Sequence changes in a minibinder against the Mycobacteroides tail terminator

A phenylalanine on a strand of the Mycobacteroides tail terminator presents its aromatic ring to a 63-residue minibinder. The rest of the target site comprises other strand residues, adjoining loops and a largely nonpolar N-terminal segment. Every structure and binding effect described here is predicted by computation rather than measured.

Target sequence: MGLYPPMLHPDLEKVAGIYLSGRAEVTVAVGTKLPPTPPNRTKPAPFLRTEFGGGGQINPLEFRLHTILHSYNADEDAAADTSITATALLGAASGETVNGWFISHAVADVLTHRTPDPDVPNMARYRSQATWIVTGKPLGSPITP

Starting binder sequence: SFKPNPALVESLLGVIRWLAEEHGMSFDEAFKEIIDVLPKSNPYFAKRSRQDAYYEILKKLFQ

A model of the two together, with the target as the first chain:
Amino acid sequence: MGLYPPMLHPDLEKVAGIYLSGRAEVTVAVGTKLPPTPPNRTKPAPFLRTEFGGGGQINPLEFRLHTILHSYNADEDAAADTSITATALLGAASGETVNGWFISHAVADVLTHRTPDPDVPNMARYRSQATWIVTGKPLGSPITP
Amino acid sequence: SFKPNPALVESLLGVIRWLAEEHGMSFDEAFKEIIDVLPKSNPYFAKRSRQDAYYEILKKLFQ
């Protein structure tokens, strides 16, 4: 591999969040951080959180990268439904370009399941995971968030 | 006619320029190196017509 340039991978959780935020099917806020802790008596707002689940370089040009998706909602059924929808969207990203990054392959490889979050006790949480193969950019290329 | 993806074209052109500048490869040598790698893990590039489309646009941009 000493022949190829150093290759940059995206900040995947930001890129996945941009992708989901741009989808009309996603009607909740999307971000990379836990939502603000709601006051005890205030109904918390639903949201999706994208988390980088790690990955690695699979050849001199490409990375296999994982997005862990968290769906939070006070309504249990809505949390699950939002997760199922967003997971399907992430798994359908093959051939798409998101924020300047080409996704050559996408799959939903851990389907929606319930995982309560002790840090957000007033909301249901559902988790899933998608995997993207992303073409890297050679060092010195412009990088979008 | 197939339409090459601009973001992918930019990434591959950058790699080709690196191979040319740092290792003295011709455009054809650099493109062959990339095409020997990508189809093995990337079904998008398995199709020869896609490989040919990227060859033509990258060759024009490389000059």
């Amino acid at each position: 591999m000493g022949l190829y340039p150093p290759m940059l991978h995206p900040d995947l959780e930001k890129v996945a969040g941009i992708y989901l935020s741009g989808r009309a099917e996603v009607t909740v806020a999307v971000g990379t951080k836990l939502p603000p802790t709601p006051p005890n008596r205030t109904k918390p707002a639903p949201f999706l959180r994208t988390e980088f689940g790690g990955g690695g370089q699979i050849n001199p040009l490409e990375f296999r990268l994982h997005t862990i998706l968290h769906s939070y909602n006070a309504d249990e059924d809505a949390a699950a439904d939002t997760s199922i929808t967003a997971t399907a969207l992430l798994g359908a990203a093959s051939g798409e370009t998101v924020n300047g990054w080409f996704i050559s392959h996408a799959v939903a490889d851990v389907l929606t399941h319930r995982t309560p979050d002790p840090d957000v006790p007033n909301m249901a949480r559902y988790r899933s995971q998608a995997t993207w193969i992303v073409t890297g950019k050679p060092l010195g290329s412009p990088i979008t968030p | 006619s197939f339409k090459p993806n601009p973001a992918l074209v930019e990434s591959l052109l950058g790699v080709i320029r690196w191979l040319a500048e740092e290792h003295g490869m011709s455009f054809d040598e650099a493109f062959k190196e990339i095409i020997d790698v990508l189809p093995k893990s990337n079904p998008y590039f398995a199709k020869r017509s896609r490989q040919d489309a990227y060859y033509e646009i990258l060759k024009k941009l490389f000059q």

The binder's first helix runs from target Phe102 toward target Leu3 and Tyr4. Its second helix and the following loop cross target Asn59, Leu61 and Glu62. Each candidate is compared with the parent sequence, meaning the best design up to that point.

1. Binder valine 15, in the first helix, is changed to leucine. The valine nestles among target Tyr4, Pro5, Met7, Leu61 and Pro138. Per the model, binding moves downward relative to the parent sequence. Leucine retains only Tyr4 and Pro5, and the second helix loses contacts, including a backbone hydrogen bond to target Tyr4. The longer side chain probably fits this space poorly and shifts its neighbours. Valine stays.

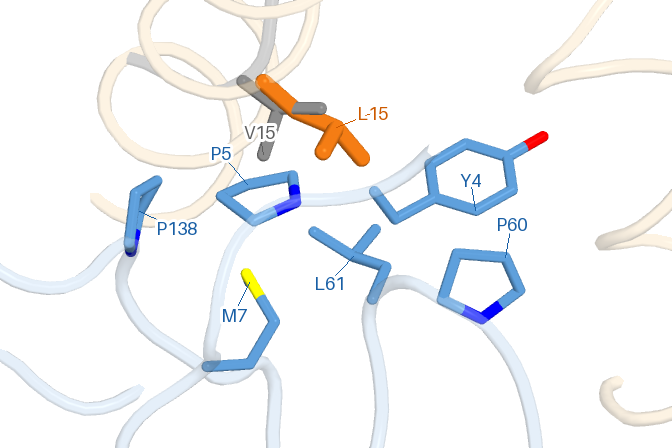
Valine 15 to leucine, with the old side chain in gray, the new one in orange, and target Tyr4, Pro5, Met7, Pro60, Leu61 and Pro138 in blue. Here and below, any dashes link polar atoms that lie close in one sampled model; a bond that most other predictions lack is treated as absent in the text.

2. Binder tyrosine 44, a loop residue lying against target Phe102, is changed to aspartate. For this candidate, predicted affinity declines sharply. No reliable bound arrangement emerges. A short, charged side chain is presumably a poor substitute for a ring covering an aromatic surface, and the change is dropped.

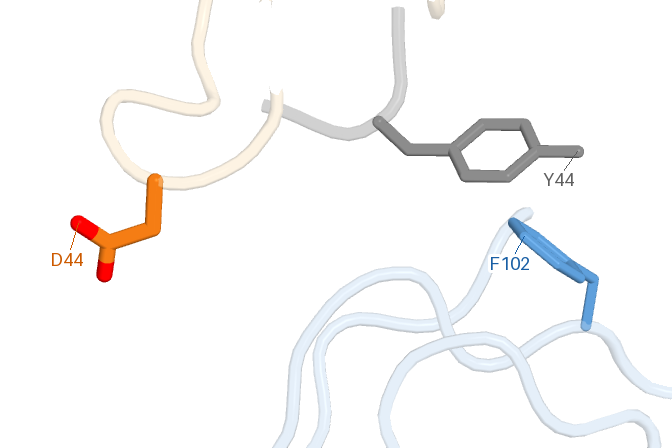
Tyrosine 44 to aspartate beside target Phe102, with the candidate overlaid on the earlier design's pose.

3. The binder's first helix receives leucine 8 to arginine, serine 11 to glutamine and valine 15 to methionine. The leucine touches target Phe102 and Thr135, the serine hydrogen-bonds to the backbone of target Gly136, and the valine occupies the patch around target Pro5 and Leu61. Predicted affinity goes down steeply. The binder cannot be placed with confidence. Longer side chains may crowd this face of the helix, although their individual effects cannot be separated here. None is kept.

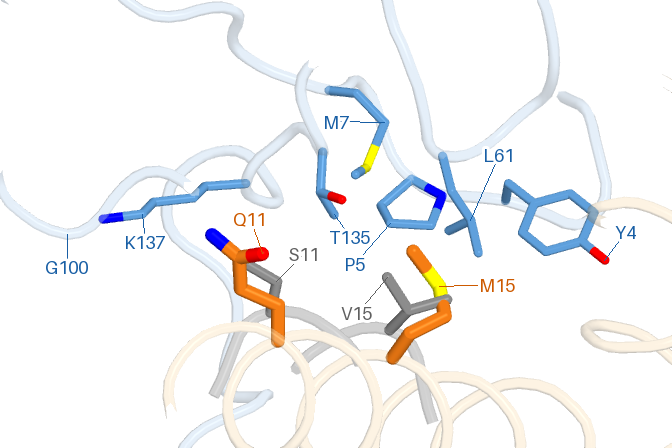
Valine 15 to methionine and serine 11 to glutamine, with target residues including Tyr4, Pro5, Met7, Leu61 and Thr135.

4. This candidate combines binder leucine 8 to tyrosine with two changes in the second helix, glutamate 33 to aspartate and serine 41 to tyrosine. The leucine meets target Phe102 and Thr135, the glutamate lies along target Leu3 and hydrogen-bonds to Tyr4, and the serine hydrogen-bonds to target Asn59 and Glu62. With these changes, the target is expected to find the binder a looser partner. The bound geometry is uncertain. Either bulky ring could crowd the interface, or the shorter acid could fall short of Tyr4. The parent sequence stands.

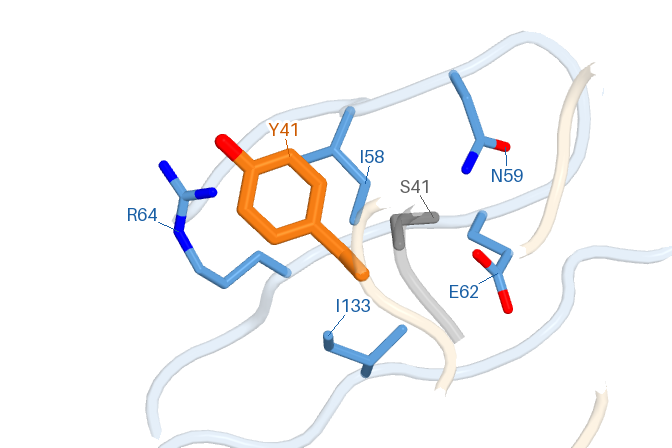
Serine 41 to tyrosine, with target Ile58, Asn59, Glu62, Arg64 and Ile133.

5. Binder serine 11, hydrogen-bonded to the backbone of target Gly136, is changed to glutamine alone. Against the parent sequence, this candidate loses on predicted affinity. It yields no dependable picture of the complex, but a close approach to the target backbone plausibly suits a short hydroxyl better than a long amide. This change may therefore account for part of the larger loss in candidate 3. Serine is retained.

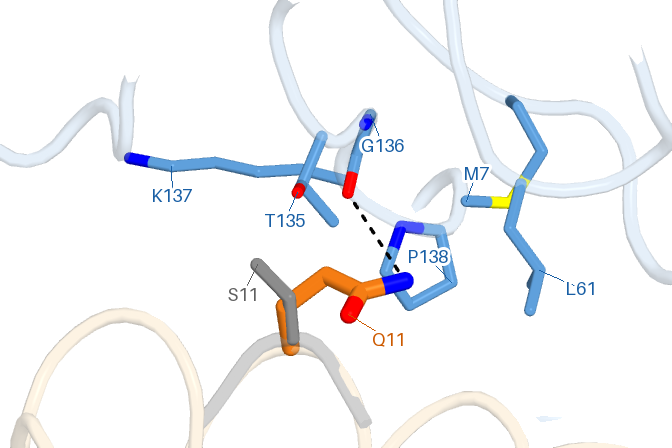
Serine 11 to glutamine, with target Met7, Leu61 and Thr135 through Pro138.

6. Binder tryptophan 18, in the first helix, is changed to phenylalanine. The tryptophan rests on target Tyr4, Pro5 and Pro6 and hydrogen-bonds to the Leu3 backbone. Swapped into the parent sequence, the change does not appreciably alter modelled binding. Phenylalanine gives up the hydrogen bond and Pro6 but still covers Tyr4 and Pro5, suggesting that ring packing is this position's main contribution. Tryptophan remains.

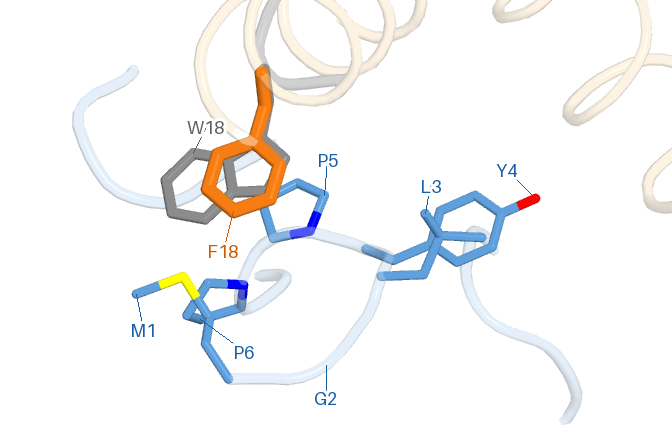
Tryptophan 18 to phenylalanine beside target Met1 through Pro6.

7. Binder asparagine 42, in the loop after the second helix, is changed to aspartate. The asparagine touches target Glu62 and hydrogen-bonds to both Glu62 and Ser104. Computed binding moves downward. Aspartate makes no persistent target contact, and binder Ser41 loses its hydrogen bonds to target Asn59 and Glu62. In this sequence background, replacing a hydrogen-bond donor with a negative charge near Glu62 may displace the loop. The parent sequence is unchanged.

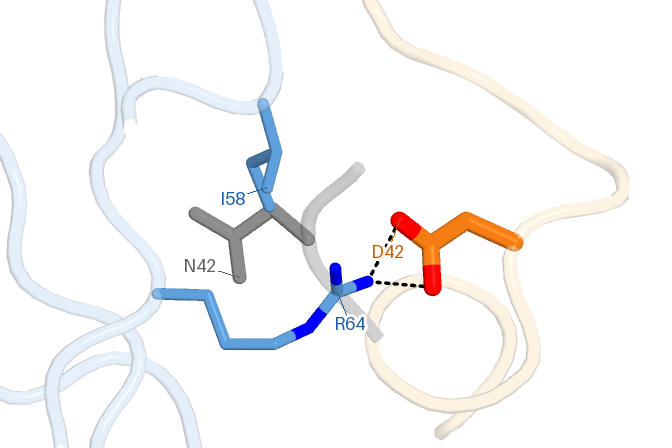
Asparagine 42 to aspartate, with target Ile58 and Arg64 and the old binder overlaid on the new pose.

8. Binder asparagine 5, in the loop before the first helix, is changed to leucine. The asparagine hydrogen-bonds to target Thr97 and touches Phe102. For this candidate, predicted affinity holds roughly steady. Leucine keeps the Phe102 contact without the hydrogen bond, while binder Asn42 loses target Glu62 and settles against Ser104. Nonpolar contact may offset the lost polar interactions. The change is not carried forward.

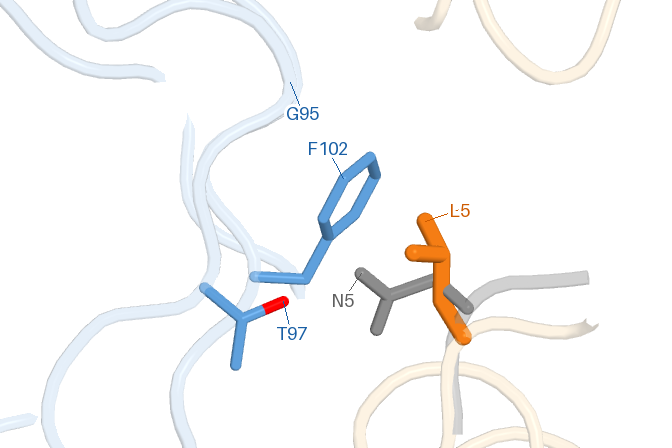
Asparagine 5 to leucine, with target Gly95, Thr97 and Phe102.

9. Binder alanine 7, which touches target Gly100 from early in the first helix, is changed to valine. Predicted affinity goes up. Valine reaches target Thr97 and Trp101 as well as Gly100, so its compact branch probably fills space that alanine leaves empty. This candidate becomes the parent sequence.

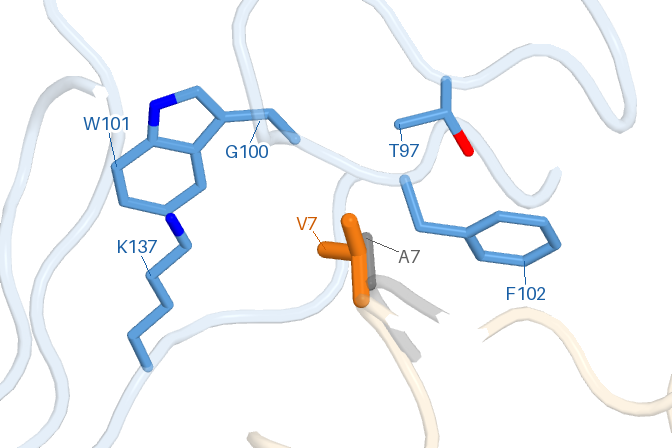
Alanine 7 to valine, with target Thr97, Gly100, Trp101, Phe102 and Lys137.

10. Binder leucine 8, in contact with target Phe102 and Thr135, is changed to alanine. The target is expected to find this binder a tighter partner. Alanine touches only Phe102, but binder Val7 now reaches that ring too, and binder Asn42 and Tyr44 gain packing against target Glu62 and Ser104, respectively. Removing bulk may let the surrounding residues seat more closely. The losses with arginine and tyrosine here fit that reading, though both came with other changes. Alanine is carried forward.

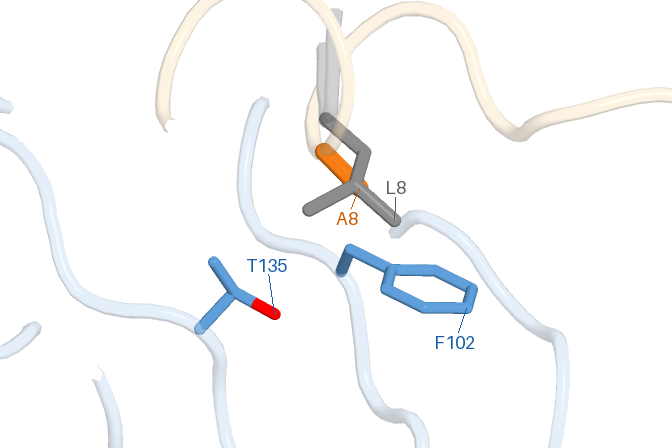
Leucine 8 to alanine beside target Phe102 and Thr135.

11. The binder receives leucine 19 to methionine, glutamate 33 to lysine and isoleucine 57 to glutamate, in its first, second and third helices, respectively. The leucine touches target Leu3, the glutamate engages Leu3 and Tyr4, and the isoleucine has no lasting target contact. Against the parent sequence, the candidate wins on computed affinity. Methionine lies against target Tyr4, lysine preserves the packing and backbone hydrogen bond of position 33 but not its side-chain hydrogen bond, and position 57 stays off the interface. Binder Val37 gains target Tyr4 and Leu61, binder Val15 loses Tyr4, and binder Trp18 trades its hydrogen bond to target Leu3 for packing. Repacking around the target's N-terminus may explain the gain, but no single change can be credited. All three are kept.

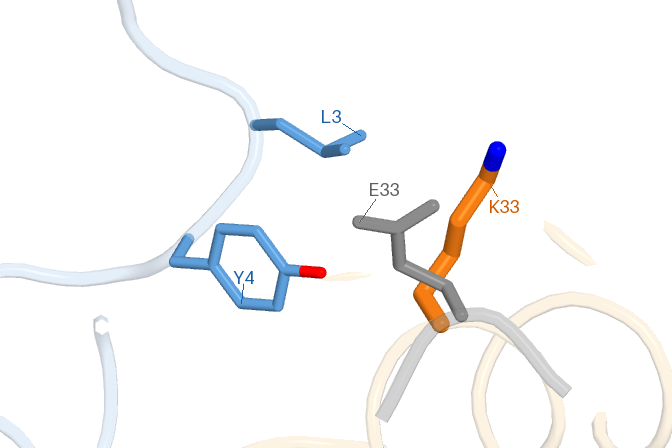
Glutamate 33 to lysine beside target Leu3 and Tyr4.

12. Binder tyrosine 54, a third-helix residue without a stable target contact, is changed to phenylalanine. The change leaves predicted binding essentially unaltered. Phenylalanine likewise makes no regular contact, so the hydroxyl appears to matter little to the interface. Tyrosine stays.

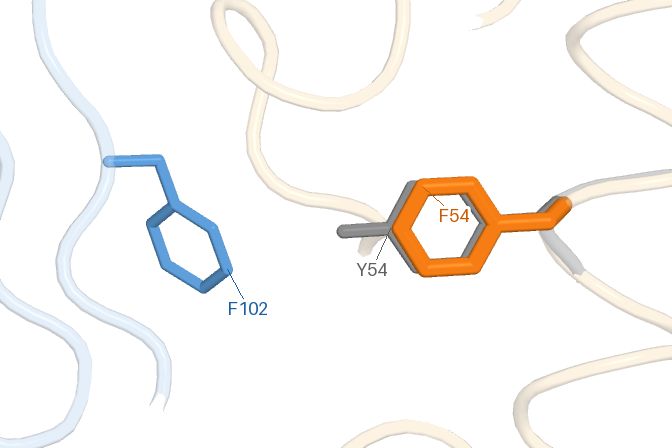
Tyrosine 54 to phenylalanine, shown with target Phe102.

13. Binder valine 7, now touching target Thr97, Gly100, Trp101 and Phe102, is changed to leucine. Per the model, binding moves downward. Leucine keeps Thr97 and Gly100 but loses the aromatic residues. Since valine also outperforms alanine, shape seems to matter more than bulk, with branching close to the backbone fitting best. Valine is retained.

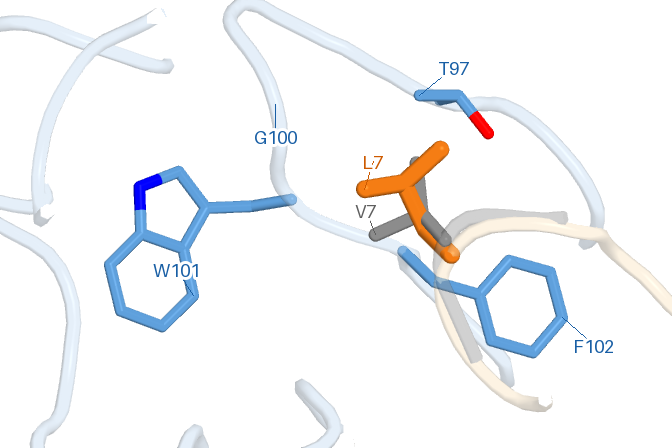
Valine 7 to leucine, with target Thr97, Gly100, Trp101 and Phe102.

14. Binder methionine 25, which meets target Leu3 from the loop between the first two helices, is changed to leucine. Modelled affinity holds about steady. The new side chain only grazes Leu3, but binder Met19 picks up contact with that residue and may compensate. The parent sequence keeps methionine.

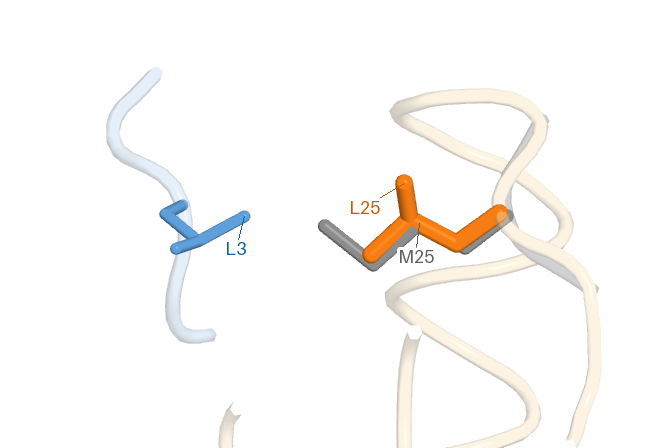
Methionine 25 to leucine beside target Leu3.

15. Binder asparagine 42, hydrogen-bonded to target Glu62 and Ser104, is changed to aspartate in the current parent sequence. Predicted affinity goes up. Unlike in candidate 7, aspartate stays at the interface, hydrogen-bonding to Ser104 and resting against Glu62 despite their like charges. The intervening changes may seat the loop so that it accommodates the acid, but the contacts do not explain the gain itself. The same change can thus have opposite predicted effects in different backgrounds. Aspartate is adopted.

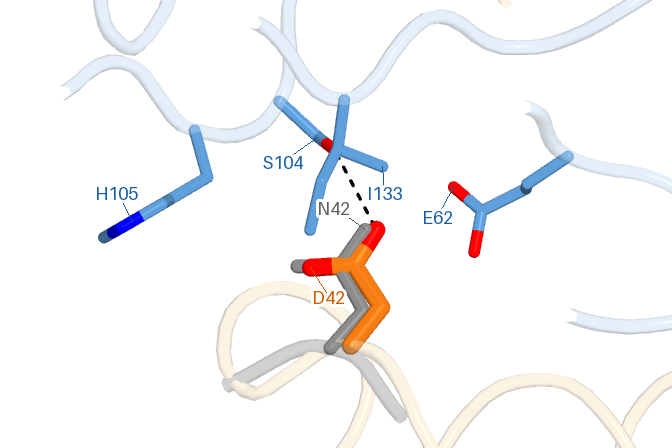
Asparagine 42 to aspartate, with target Glu62, Ser104, His105 and Ile133.

16. Binder phenylalanine 45, a loop residue in marginal contact with target Glu62, is changed to isoleucine. The target is predicted to find this binder a much looser partner. Isoleucine has no persistent target contact. Binder Ser41 loses its hydrogen bond to target Asn59, and binder Lys33 and Asp42 lose packing against target Tyr4 and Glu62, respectively, although binder Tyr44 gains target Gly95. The phenylalanine may support the loop's shape and so position other residues. It is retained.

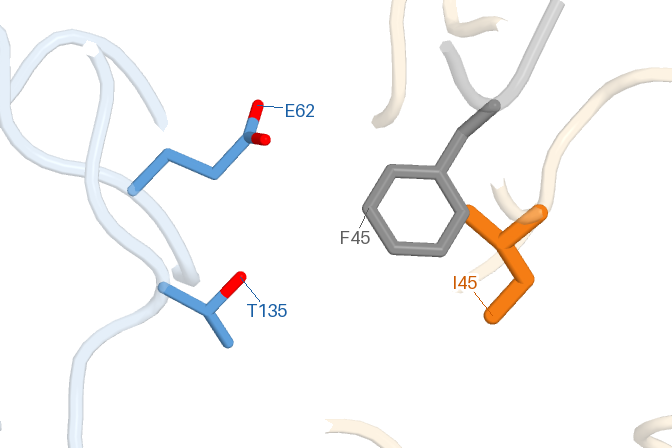
Phenylalanine 45 to isoleucine, with target Glu62 and Thr135.

17. Binder aspartate 42, which lies against target Glu62 and hydrogen-bonds to Ser104, is changed to histidine. Against the parent sequence, this candidate loses heavily on predicted affinity. Yet histidine hydrogen-bonds to both residues and reaches target His105 and Ile133, while binder Ser41 gains a hydrogen bond to Glu62. These contacts do not account for the loss, a reminder that a more extensive interface need not be a more favorable one. Aspartate stays.

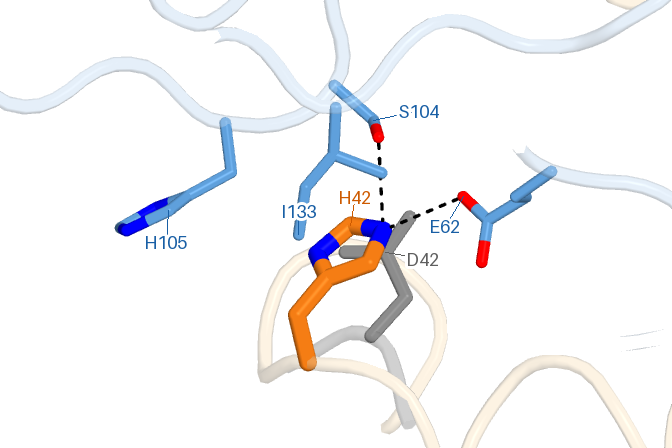
Aspartate 42 to histidine, with target Glu62, Ser104, His105 and Ile133.

The best design overall is candidate 15: SFKPNPVAVESLLGVIRWMAEEHGMSFDEAFKKIIDVLPKSDPYFAKRSRQDAYYEELKKLFQ

It carries alanine 7 to valine, leucine 8 to alanine, leucine 19 to methionine, glutamate 33 to lysine, asparagine 42 to aspartate and isoleucine 57 to glutamate. Its predicted binding is far better than that of the starting design, and its interface is modelled with confidence.

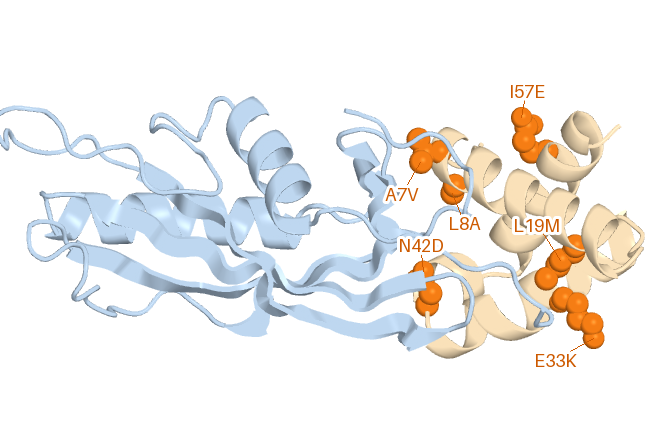
The final complex, with the target in pale blue, the binder in pale orange and side chains that differ from the start as orange spheres.

Around target Phe102, the predictions favor a close fit from valine at binder position 7, alanine at 8 and the tyrosine ring at 44. Further along the first helix, they favor a small serine at 11 against the target backbone and a compact valine at 15. The target's N-terminal segment accepts either aromatic residue tried at binder position 18 and either nonpolar residue tried at 25, while binder Met19 and Lys33 are supported only as a group with Glu57. Binder His23 hydrogen-bonds to that segment, and binder Ile34, Val37 and Leu38 cover target Leu61, although these positions are untested.

Near target Asn59, Glu62 and Ser104, the predictions favor short polar side chains at binder positions 41 and 42, together with phenylalanine at 45. Serine 41 is never varied alone, and the choice between asparagine and aspartate at 42 depends on the rest of the sequence. The predictions argue against longer side chains at binder positions 7, 8, 11 and 15, histidine at 42, and replacement of the rings at 44 and 45 by aspartate and isoleucine, respectively.